# Editing a nanobody against Moraxella glutamate 5-kinase

Target, glutamate 5-kinase from Moraxella (possibly one domain of it): MNNEITNEIATAFDSDLKDAVKPFTGERNSVLNGGLDDWLGESINTATAHYSGRGVFSRFSAKEVNDTILASDVKLICLQSEVSDTPQIDDVINGFRVVAINKDPADVSYTIQLRQV

Starting nanobody, numbered sequentially like the target: QVQLVESGGGLVQAGGSLRLSCAASGYTSSIVRVGWFRQAPGKEREGVAAMEWSSGSTLYADSVKGRFTISRDKGKNTVYLQMDSLKPEDTATYYCAAITRTSPYTYKAHWGQGTQVTVSS

Here is the predicted structure of the unmutated complex.
Amino acid sequence: MNNEITNEIATAFDSDLKDAVKPFTGERNSVLNGGLDDWLGESINTATAHYSGRGVFSRFSAKEVNDTILASDVKLICLQSEVSDTPQIDDVINGFRVVAINKDPADVSYTIQLRQV
Amino acid sequence: QVQLVESGGGLVQAGGSLRLSCAASGYTSSIVRVGWFRQAPGKEREGVAAMEWSSGSTLYADSVKGRFTISRDKGKNTVYLQMDSLKPEDTATYYCAAITRTSPYTYKAHWGQGTQVTVSS
């Protein structure tokens, strides 16, 4: 069932909305597990993982803007099957910080709220 | 932005137990790691135990393995250090520490004021 819904959405991305669909790169920085000294702040070792995807970038409407969604935020809608990893809050997608991630009820897409860093 | 307050220190006889608490307040949703450090007079500060906040994964100094247990209560934003089978060598000021993410690529360490633990022989 999820495969059929995912295929229908992917077909729409490829056939009817192809000029609106853009590739993106996601980055996730994390603190590496190391010795106890890695926990002291100024000597923190980190690594950055990368992933990729395709999606539609847009703005939030004035009706959507509120205490947590800013007019300057970017909305990214993508199929879960079109992203090579699971996006997480505080990832960076195309230079924007991920501040929220919502899934549709059928669990086939992400709606991602992006904010300038 | 994050404040850490330790409690639970004191005087205890060798072989005894103490439980230290560290209450975190402020912007605690940004905490990624927590830990306990200690410093005895005339010595450098050393790590005792640490925990990754989300997963609960832990790390201990060899000198305390099997005797000390770090834990947390996410709902109360509190970190604990259970210290059992205490030795005079454990005498030190114990500090709670947290690492927060301040941006997607930057982190900051926060330290409590410390609580004294004295283990008498």
């Amino acid at each position: 069932m999820n495969n059929e819904i995912t295929n229908e959405i992917a077909t729409a991305f490829d056939s009817d909305l192809k000029d609106a669909v853009k590739p993106f790169t996601g980055e996730r920085n994390s603190v590496l597990n190391g010795g106890l000294d890695d926990w002291l702040g100024e000597s923190i070792n980190t690594a950055t993982a990368h992933y990729s995807g395709r999606g539609v970038f847009s703005r939030f409407s004035a009706k959507e803007v509120n205490d947590t969604i800013l007019a300057s935020d970017v909305k990214l809608i993508c199929l879960q099957s079109e992203v090579s990893d699971t996006p997480q809050i505080d990832d960076v997608i195309n230079g924007f910080r991920v501040v929220a991630i919502n899934k549709d009820p059928a669990d086939v897409s992400y709606t991602i709220q992006l904010r300038q860093v | 932005q994050v404040q850490l307050v330790e409690s639970g220190g004191g005087l205890v006889q060798a072989g005894g137990s103490l439980r230290l608490s560290c209450a975190a307040s402020g912007y605690t949703s940004s905490i990624v790691r927590v830990g306990w450090f200690r410093q005895a007079p005339g010595k450098e500060r050393e790590g005792v135990a640490a925990m990754e906040w989300s997963s609960g994964s832990t790390l201990y100094a060899d000198s305390v393995k099997g005797r000390f247990t770090i834990s947390r209560d996410k709902g109360k934003n509190t970190v604990y250090l259970q210290m059992d089978s205490l030795k005079p060598e454990d005498t030190a000021t114990y500090y709670c520490a947290a690492i927060t993410r301040t941006s997607p690529y930057t982190y900051k360490a926060h330290w409590g004021q410390g609580t004294q633990v004295t283990v008498s022989s």

All structures and effects described here are computed, and none rests on a binding measurement.

## Y27F/R101N/P104A

With Y27F/R101N/P104A, predicted binding comes out far weaker than for the parent, here the starting design. The candidate has no reliable pose. In the parent's CDR3, Arg101 hydrogen-bonds to the backbone of target Asn29 and forms a salt bridge with target Asp90, while Pro104 rests against target Val92 and Arg97. Losing arginine's reach and charge, or proline's rigidity, could explain the drop. Binder Tyr27 has no lasting contact to lose.

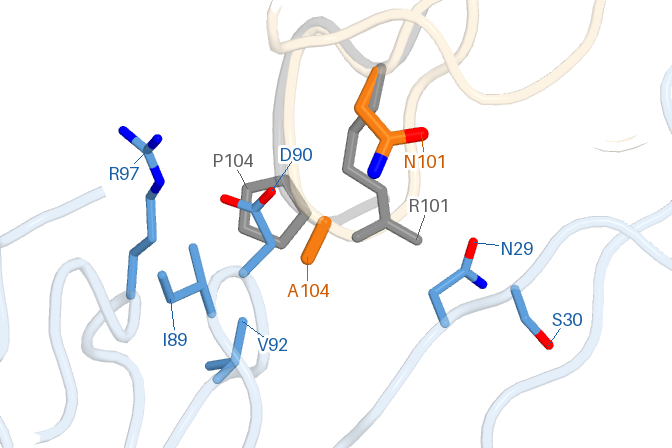
P104A and R101N overlaid on the parent's pose near target Asn29, Asp90, Val92 and Arg97, with old side chains gray, new ones orange and target residues blue. The close-ups each come from a single predicted structure, whose polar contacts are dashed; the text counts only contacts that most of the models share.

## A50E/M51F/Y107F

Given A50E/M51F/Y107F, the candidate is expected to surpass the parent in binding, and it becomes the new parent. In CDR2, Ala50 only packs against target Trp39, whereas Glu50 hydrogen-bonds to it and contacts Leu36 on the same helix. Binder Phe51, like the methionine, stays off the interface.

In CDR3, Phe107 gives up tyrosine's hydrogen bonds to target Asn29 but lies across Asn29, Ser30, Val31, Ile44 and Thr46. Binder Pro104 gains a backbone hydrogen bond to Asn29. Broader ring packing may outweigh the lost hydroxyl, although no edit is isolated.

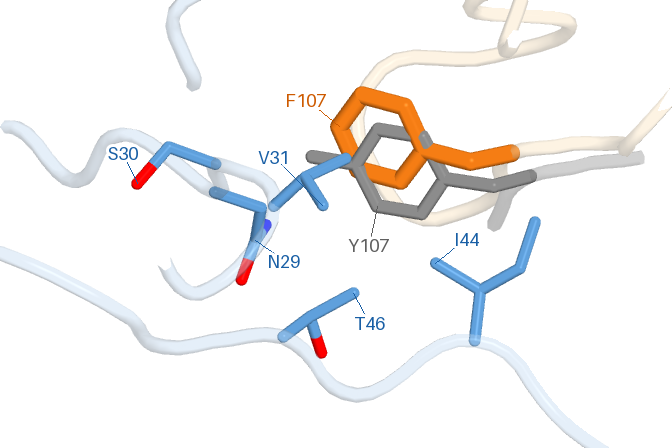
Y107F beside target Asn29, Ser30, Val31, Ile44 and Thr46.

## R33L/P104R

If the binder is given R33L/P104R, it is predicted to bind much worse. No dependable pose emerges. The parent's Arg33, in CDR1, hydrogen-bonds to the backbone of target Val31 and Leu32, which a leucine side chain cannot do. Binder Arg104 would also put a flexible, positive residue where proline meets target Arg97, so either edit could be responsible.

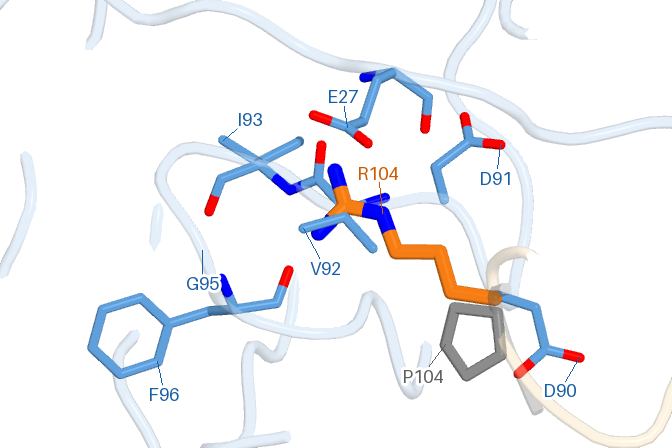
P104R overlaid on the parent's pose near target Asp90, Asp91 and Val92.

## S55D/I99Q

With S55D/I99Q, modelled binding comes out stronger than for the parent, and both edits are carried forward. In CDR3, Gln99 keeps isoleucine's contacts with target Trp39 and Ile44 but loses Val31. Binder Arg33 trades its contacts with target Val31 and Asn33 for a salt bridge to Asp38. Position 55 in CDR2 makes no persistent contact as either residue. The new salt bridge may help, but the contacts offer no clear explanation.

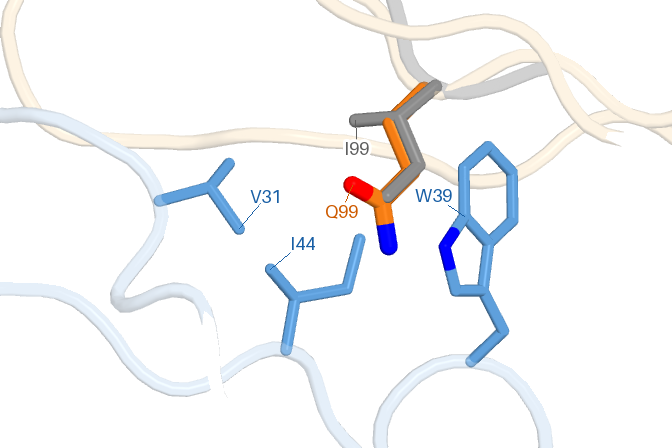
I99Q beside target Val31, Trp39 and Ile44.

## E50D/R101K/F107A

Given E50D/R101K/F107A, the candidate is expected to fall short of the parent in binding. Binder Asp50 preserves glutamate's hydrogen bonds to target Asn33 and Trp39. Lys101 still bonds to target Asn29 but leaves Asp90 for Val31, and Ala107 retains only target Ile44 from the ring's broad footprint. The salt bridge from binder Arg33 also disappears. The CDR3 losses seem the likelier cause.

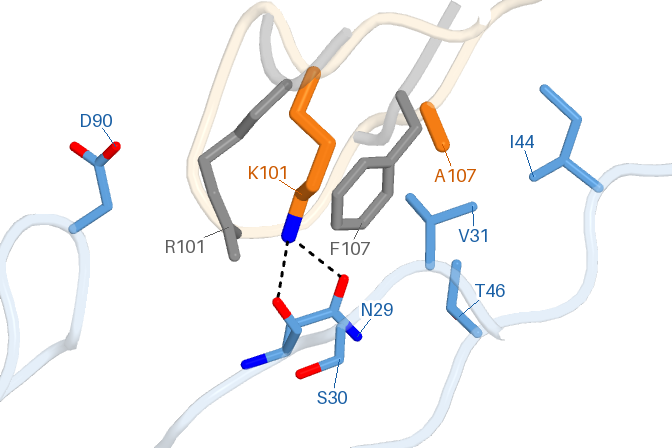
F107A and R101K near target Asn29, Val31, Ile44 and Asp90.

## Y105W/F107Y

If the binder is given Y105W/F107Y, it is predicted to bind far worse. In CDR3, Trp105 keeps tyrosine's hydrogen bond to target Glu27 and its contact with Val92, but exchanges Asn29 for Val117. Tyr107 hydrogen-bonds to target Asn29 again, while binder Pro104 loses its backbone bond to that residue. Binder Glu50 also ends up near target Asp38, a like charge. These shifts suggest a less favorable fit despite the added hydrogen bonds.

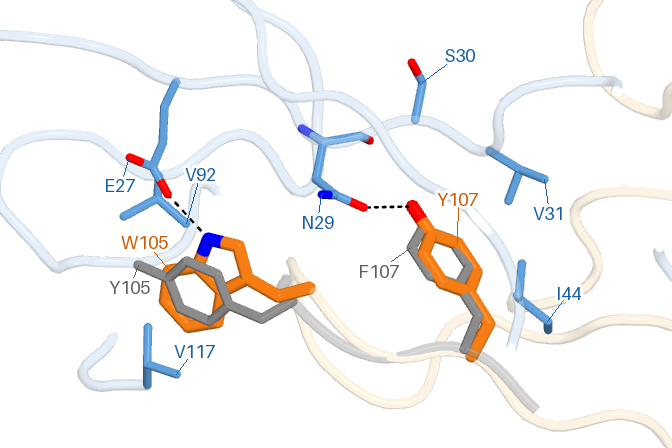
F107Y and Y105W near target Glu27, Asn29, Val92 and Val117.

## E50A/D55S/F107Y

With E50A/D55S/F107Y, predicted binding comes out much weaker than for the parent. All three edits restore starting residues, and the complex no longer settles into a trustworthy pose. Binder Ala50 cannot hydrogen-bond to target Asn33 or Trp39 through its side chain, and Tyr107 returns a hydroxyl to the patch around target Val31. Position 55 has no stable contact to lose. The drop suggests that at least one of the replaced residues matters.

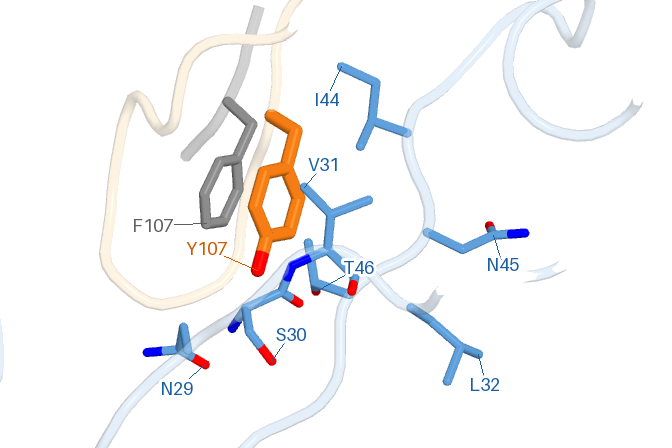
F107Y overlaid on the parent's pose near target Asn29, Val31, Ile44 and Thr46.

## V34Q/E50A/T102V/K108F

Given V34Q/E50A/T102V/K108F, the candidate is expected to fall far short of the parent in binding. Its placement on the target is unresolved. In the parent, Val34 of CDR1 only grazes target Trp39, Lys108 of CDR3 brushes target Ile44, and Thr102 makes no regular contact. Removing the hydrogen bonds of binder Glu50 is the most evident loss, although a polar Gln34 might also disturb the nanobody's core.

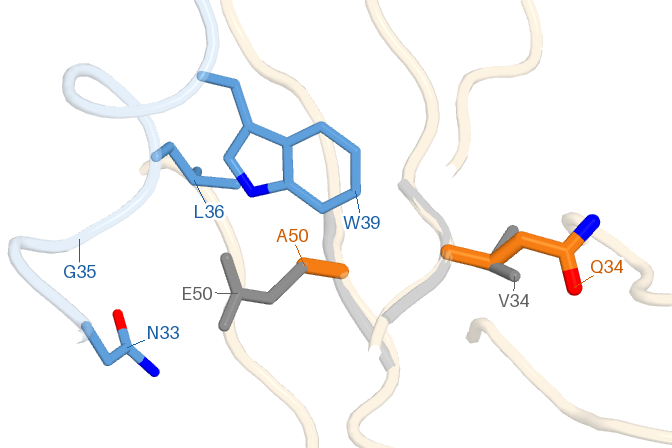
E50A and V34Q overlaid on the parent's pose near target Asn33, Leu36 and Trp39.

## Q99I/F107Y

If the binder is given Q99I/F107Y, it is predicted to bind worse. Ile99 regains target Val31 while keeping Trp39 and Ile44. Tyr107 hydrogen-bonds to target Asn29 but leaves Ser30, and the binder loses both the Pro104 backbone bond and the Arg33 salt bridge. In the posed candidates so far, tyrosine's bonds to Asn29 come without the Pro104 bond, suggesting that the two arrangements compete.

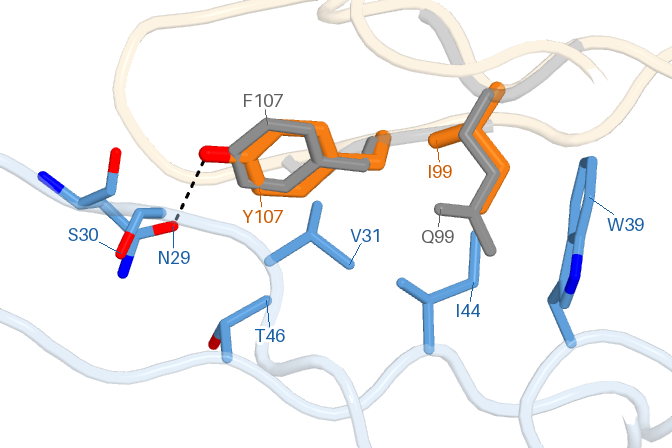
F107Y and Q99I near target Asn29, Val31, Trp39 and Ile44.

## G35A/R101T/F107H

With G35A/R101T/F107H, computed binding comes out far weaker than for the parent. Binder Ala35, in CDR1, packs against target Trp39, which glycine only skims. Thr101 hydrogen-bonds to target Asp90 but no longer to Asn29. The smaller, more polar His107 keeps just a marginal contact with target Ile44. Binder Pro104 also leaves target Val92 and Arg97, and the Arg33 salt bridge is lost. The small gains apparently cannot offset this retreat of CDR3.

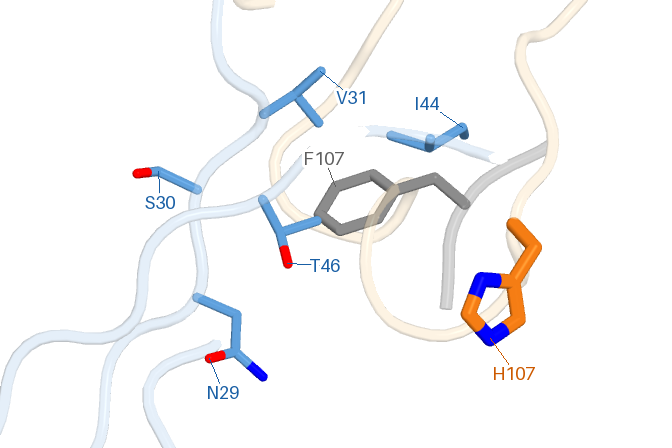
F107H beside target Asn29, Ser30, Val31, Ile44 and Thr46.

## E50D/A97M/R101N/F107L

Given E50D/A97M/R101N/F107L, the candidate is expected to trail the parent in binding by a wide margin. No pose is well supported. The parent's Ala97, at the base of CDR3, already sits against target Trp39, so methionine may crowd it. Binder Asn101 is probably too short to span target Asn29 and Asp90, and Leu107 lacks the flat ring that covers Val31 and its neighbors. Binder Asp50 kept its hydrogen bonds earlier, making it a less obvious cause.

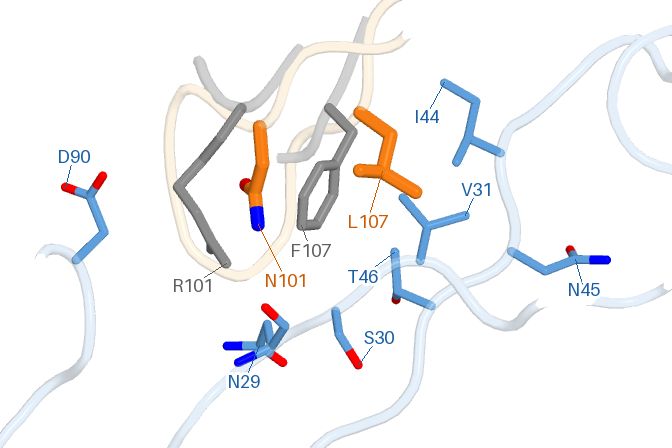
F107L and R101N overlaid on the parent's pose near target Asn29, Val31, Ile44 and Asp90.

## L59I/R101Y/F107V/A109R

If the binder is given L59I/R101Y/F107V/A109R, it is predicted to bind much worse. The pose is too uncertain to assign new contacts. The edits reshape Leu59 of CDR2, which lies against target Gly35 and Leu36, and remove both Arg101 and the Phe107 ring. They also replace Ala109 of CDR3, at the edge of hydrophobic target Ile44, with a long, charged residue. Any of these could contribute.

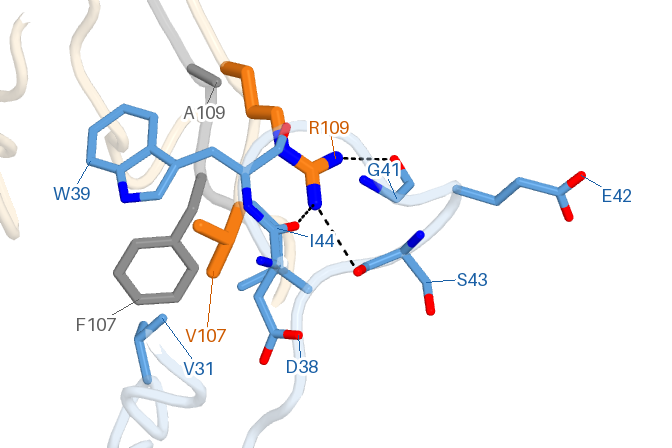
F107V and A109R near target Val31, Trp39 and Ile44.

## V32L/S54D/Q99I/A109I

With V32L/S54D/Q99I/A109I, predicted binding comes out stronger than for the parent, and this candidate takes its place. Binder Ile109 packs against target Trp39 and Ile44, where alanine hardly reaches Ile44. Ile99 keeps target Trp39 and trades Ile44 for Val31. Together, the isoleucines plausibly cover this hydrophobic surface better.

Binder Arg33 returns to target Asn33 and the Val31 backbone, so its lost salt bridge to Asp38 appears dispensable. Binder Leu32 in CDR1 remains peripheral, and Asp54 in CDR2 makes no lasting contact. No single edit can be credited.

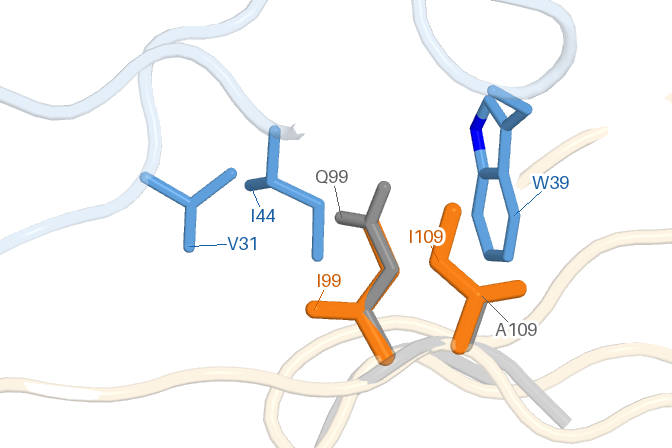
Q99I and A109I beside target Val31, Trp39 and Ile44.

## L32F/R33H/F107R

Given L32F/R33H/F107R, the candidate is expected to fall well short of the parent in binding. It yields no credible pose. Binder His33 probably lacks arginine's reach to the backbone of target Val31, and Arg107 would put a charge on the uncharged patch that phenylalanine covers. Binder Phe32 adds bulk where leucine only brushes target Val31, with unknown effect.

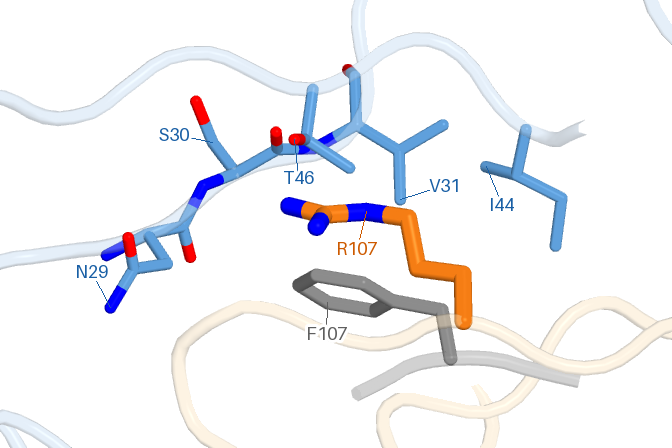
F107R overlaid on the parent's pose near target Asn29, Val31, Ile44 and Thr46.

## I99T/R101L

If the binder is given I99T/R101L, it is predicted to bind far worse. Again, no reliable pose is found. Binder Thr99 offers less nonpolar surface to target Val31 and Trp39, while Leu101 can reproduce neither the side-chain bond to target Asn29 nor the salt bridge to Asp90. Because position 99 tolerated polar glutamine earlier, the lost arginine is the stronger suspect.

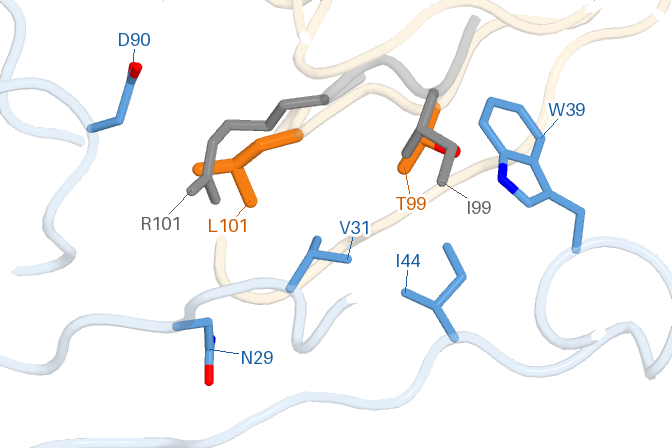
I99T and R101L near target Asn29, Val31, Trp39 and Asp90.

## L32T/V34Q/P104N

With L32T/V34Q/P104N, modelled binding comes out much weaker than for the parent. Binder Thr32 and Gln34 remain as peripheral as the residues they replace. Asn104 keeps target Val92 and Arg97, but hydrogen-bonds to the Asp90 backbone instead of Asn29. Binder Glu50 loses its bond to target Asn33 and its contact with Leu36. These modest changes do not fully explain so large a drop; a looser CDR3 or a disturbed nanobody core may contribute.

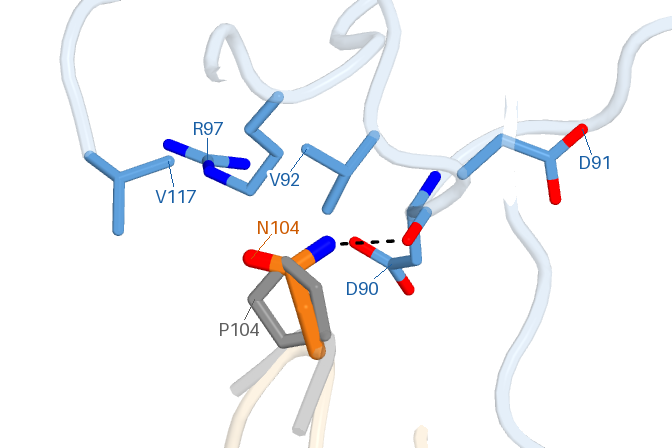
P104N beside target Asp90, Val92 and Arg97.

## V34I/G35Y/R101E

Given V34I/G35Y/R101E, the candidate is expected to lag far behind the parent in binding. Its pose cannot be trusted. Binder Glu101 would face target Asp90 with a like charge in place of a salt bridge. Binder Val34 and Gly35 both lightly touch target Trp39 in the parent, and although Ile34 is a small change, a tyrosine at position 35 may leave too little room for the tryptophan.

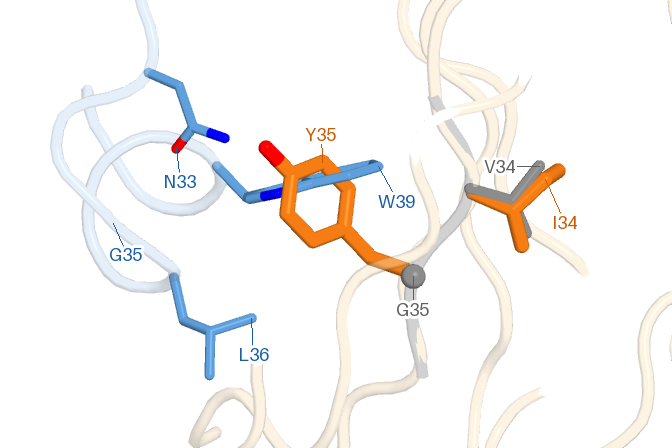
G35Y and V34I overlaid on the parent's pose near target Leu36 and Trp39.

## L59G/Y105N

If the binder is given L59G/Y105N, it is predicted to bind worse. Gly59 gives up leucine's packing against target Gly35 and Leu36, keeping only slight contact with the latter. Asn105 exchanges tyrosine's contact with target Val92 for a hydrogen bond to Asn29. Binder Glu50 gains target Gly35 but loses its bond to Asn33, and Phe107 loses target Ile44. The new contacts apparently do not repay the lost packing.

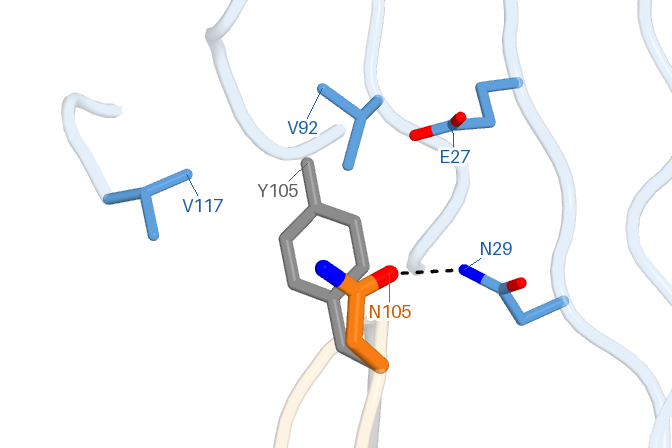
Y105N beside target Glu27, Asn29 and Val92.

## E50V/R101N/Y105H/I109W

With E50V/R101N/Y105H/I109W, predicted binding comes out far weaker than for the parent. No convincing pose forms. Binder Val50 cannot make glutamate's hydrogen bonds to target Asn33 and Trp39, and Asn101 lacks the charge to pair with target Asp90. His105 offers target Val92 a smaller ring, while Trp109 may be too bulky beside target Trp39 and Ile44. Their effects cannot be separated.

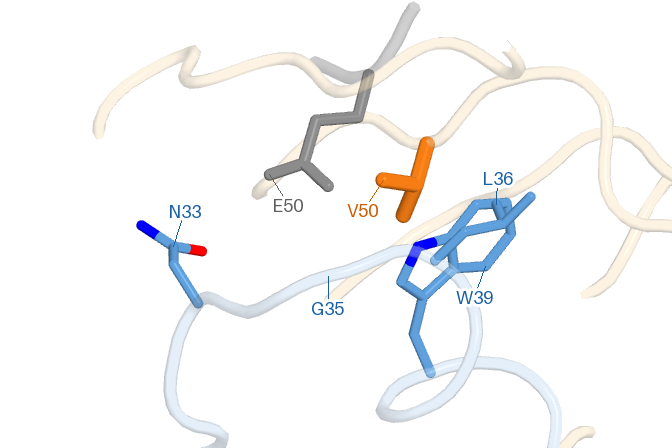
E50V overlaid on the parent's pose near target Asn33, Leu36 and Trp39.

## The resulting design and the target's preferences

The best design is the V32L/S54D/Q99I/A109I candidate, which differs from the start by V32L/A50E/M51F/S54D/S55D/Y107F/A109I. It is predicted to bind far better than the starting nanobody, with moderate confidence in the interface.

Final sequence: QVQLVESGGGLVQAGGSLRLSCAASGYTSSILRVGWFRQAPGKEREGVAEFEWDDGSTLYADSVKGRFTISRDKGKNTVYLQMDSLKPEDTATYYCAAITRTSPYTFKIHWGQGTQVTVSS

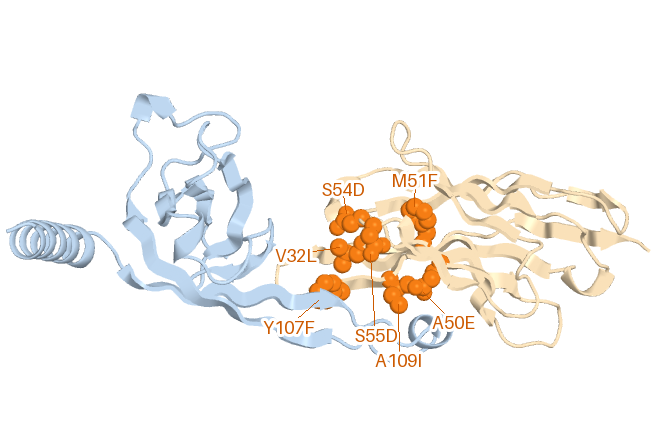
The final complex, with the target pale blue, the binder pale orange and side chains that differ from the start as orange spheres.

The predictions favor nonpolar cover for the target helix carrying Leu36, Trp39 and Leu40, and for nearby Val31 and Ile44. Binder Ala97, Ile99 and Ile109 surround Trp39, Leu59 covers Leu36, and framework residues Phe37, Arg45 and Trp111 meet Leu40. Binder Glu50 adds hydrogen bonds to target Asn33 and Trp39, while Arg33 reaches the target Val31 backbone. Position 99 also accepts glutamine.

On the target's strands, the predictions favor a long, positive Arg101 linking target Asn29 and Asp90, a rigid Pro104 against target Val92 and Arg97, and Tyr105 beside Val92. At binder position 107, they prefer phenylalanine's plain aromatic ring over the Val31, Ile44 and Thr46 patch.

Because edits always come in combination, these preferences are inferences, and the roles of binder Leu32, Phe51, Asp54 and Asp55 remain unexplained. The predictions argue against replacing binder Arg33, Arg101 or Pro104, removing the carboxylate at position 50, or adding bulk at 35 and 97. They also disfavor shrinking the ring at 107 or making it more polar, even when a new hydrogen bond results.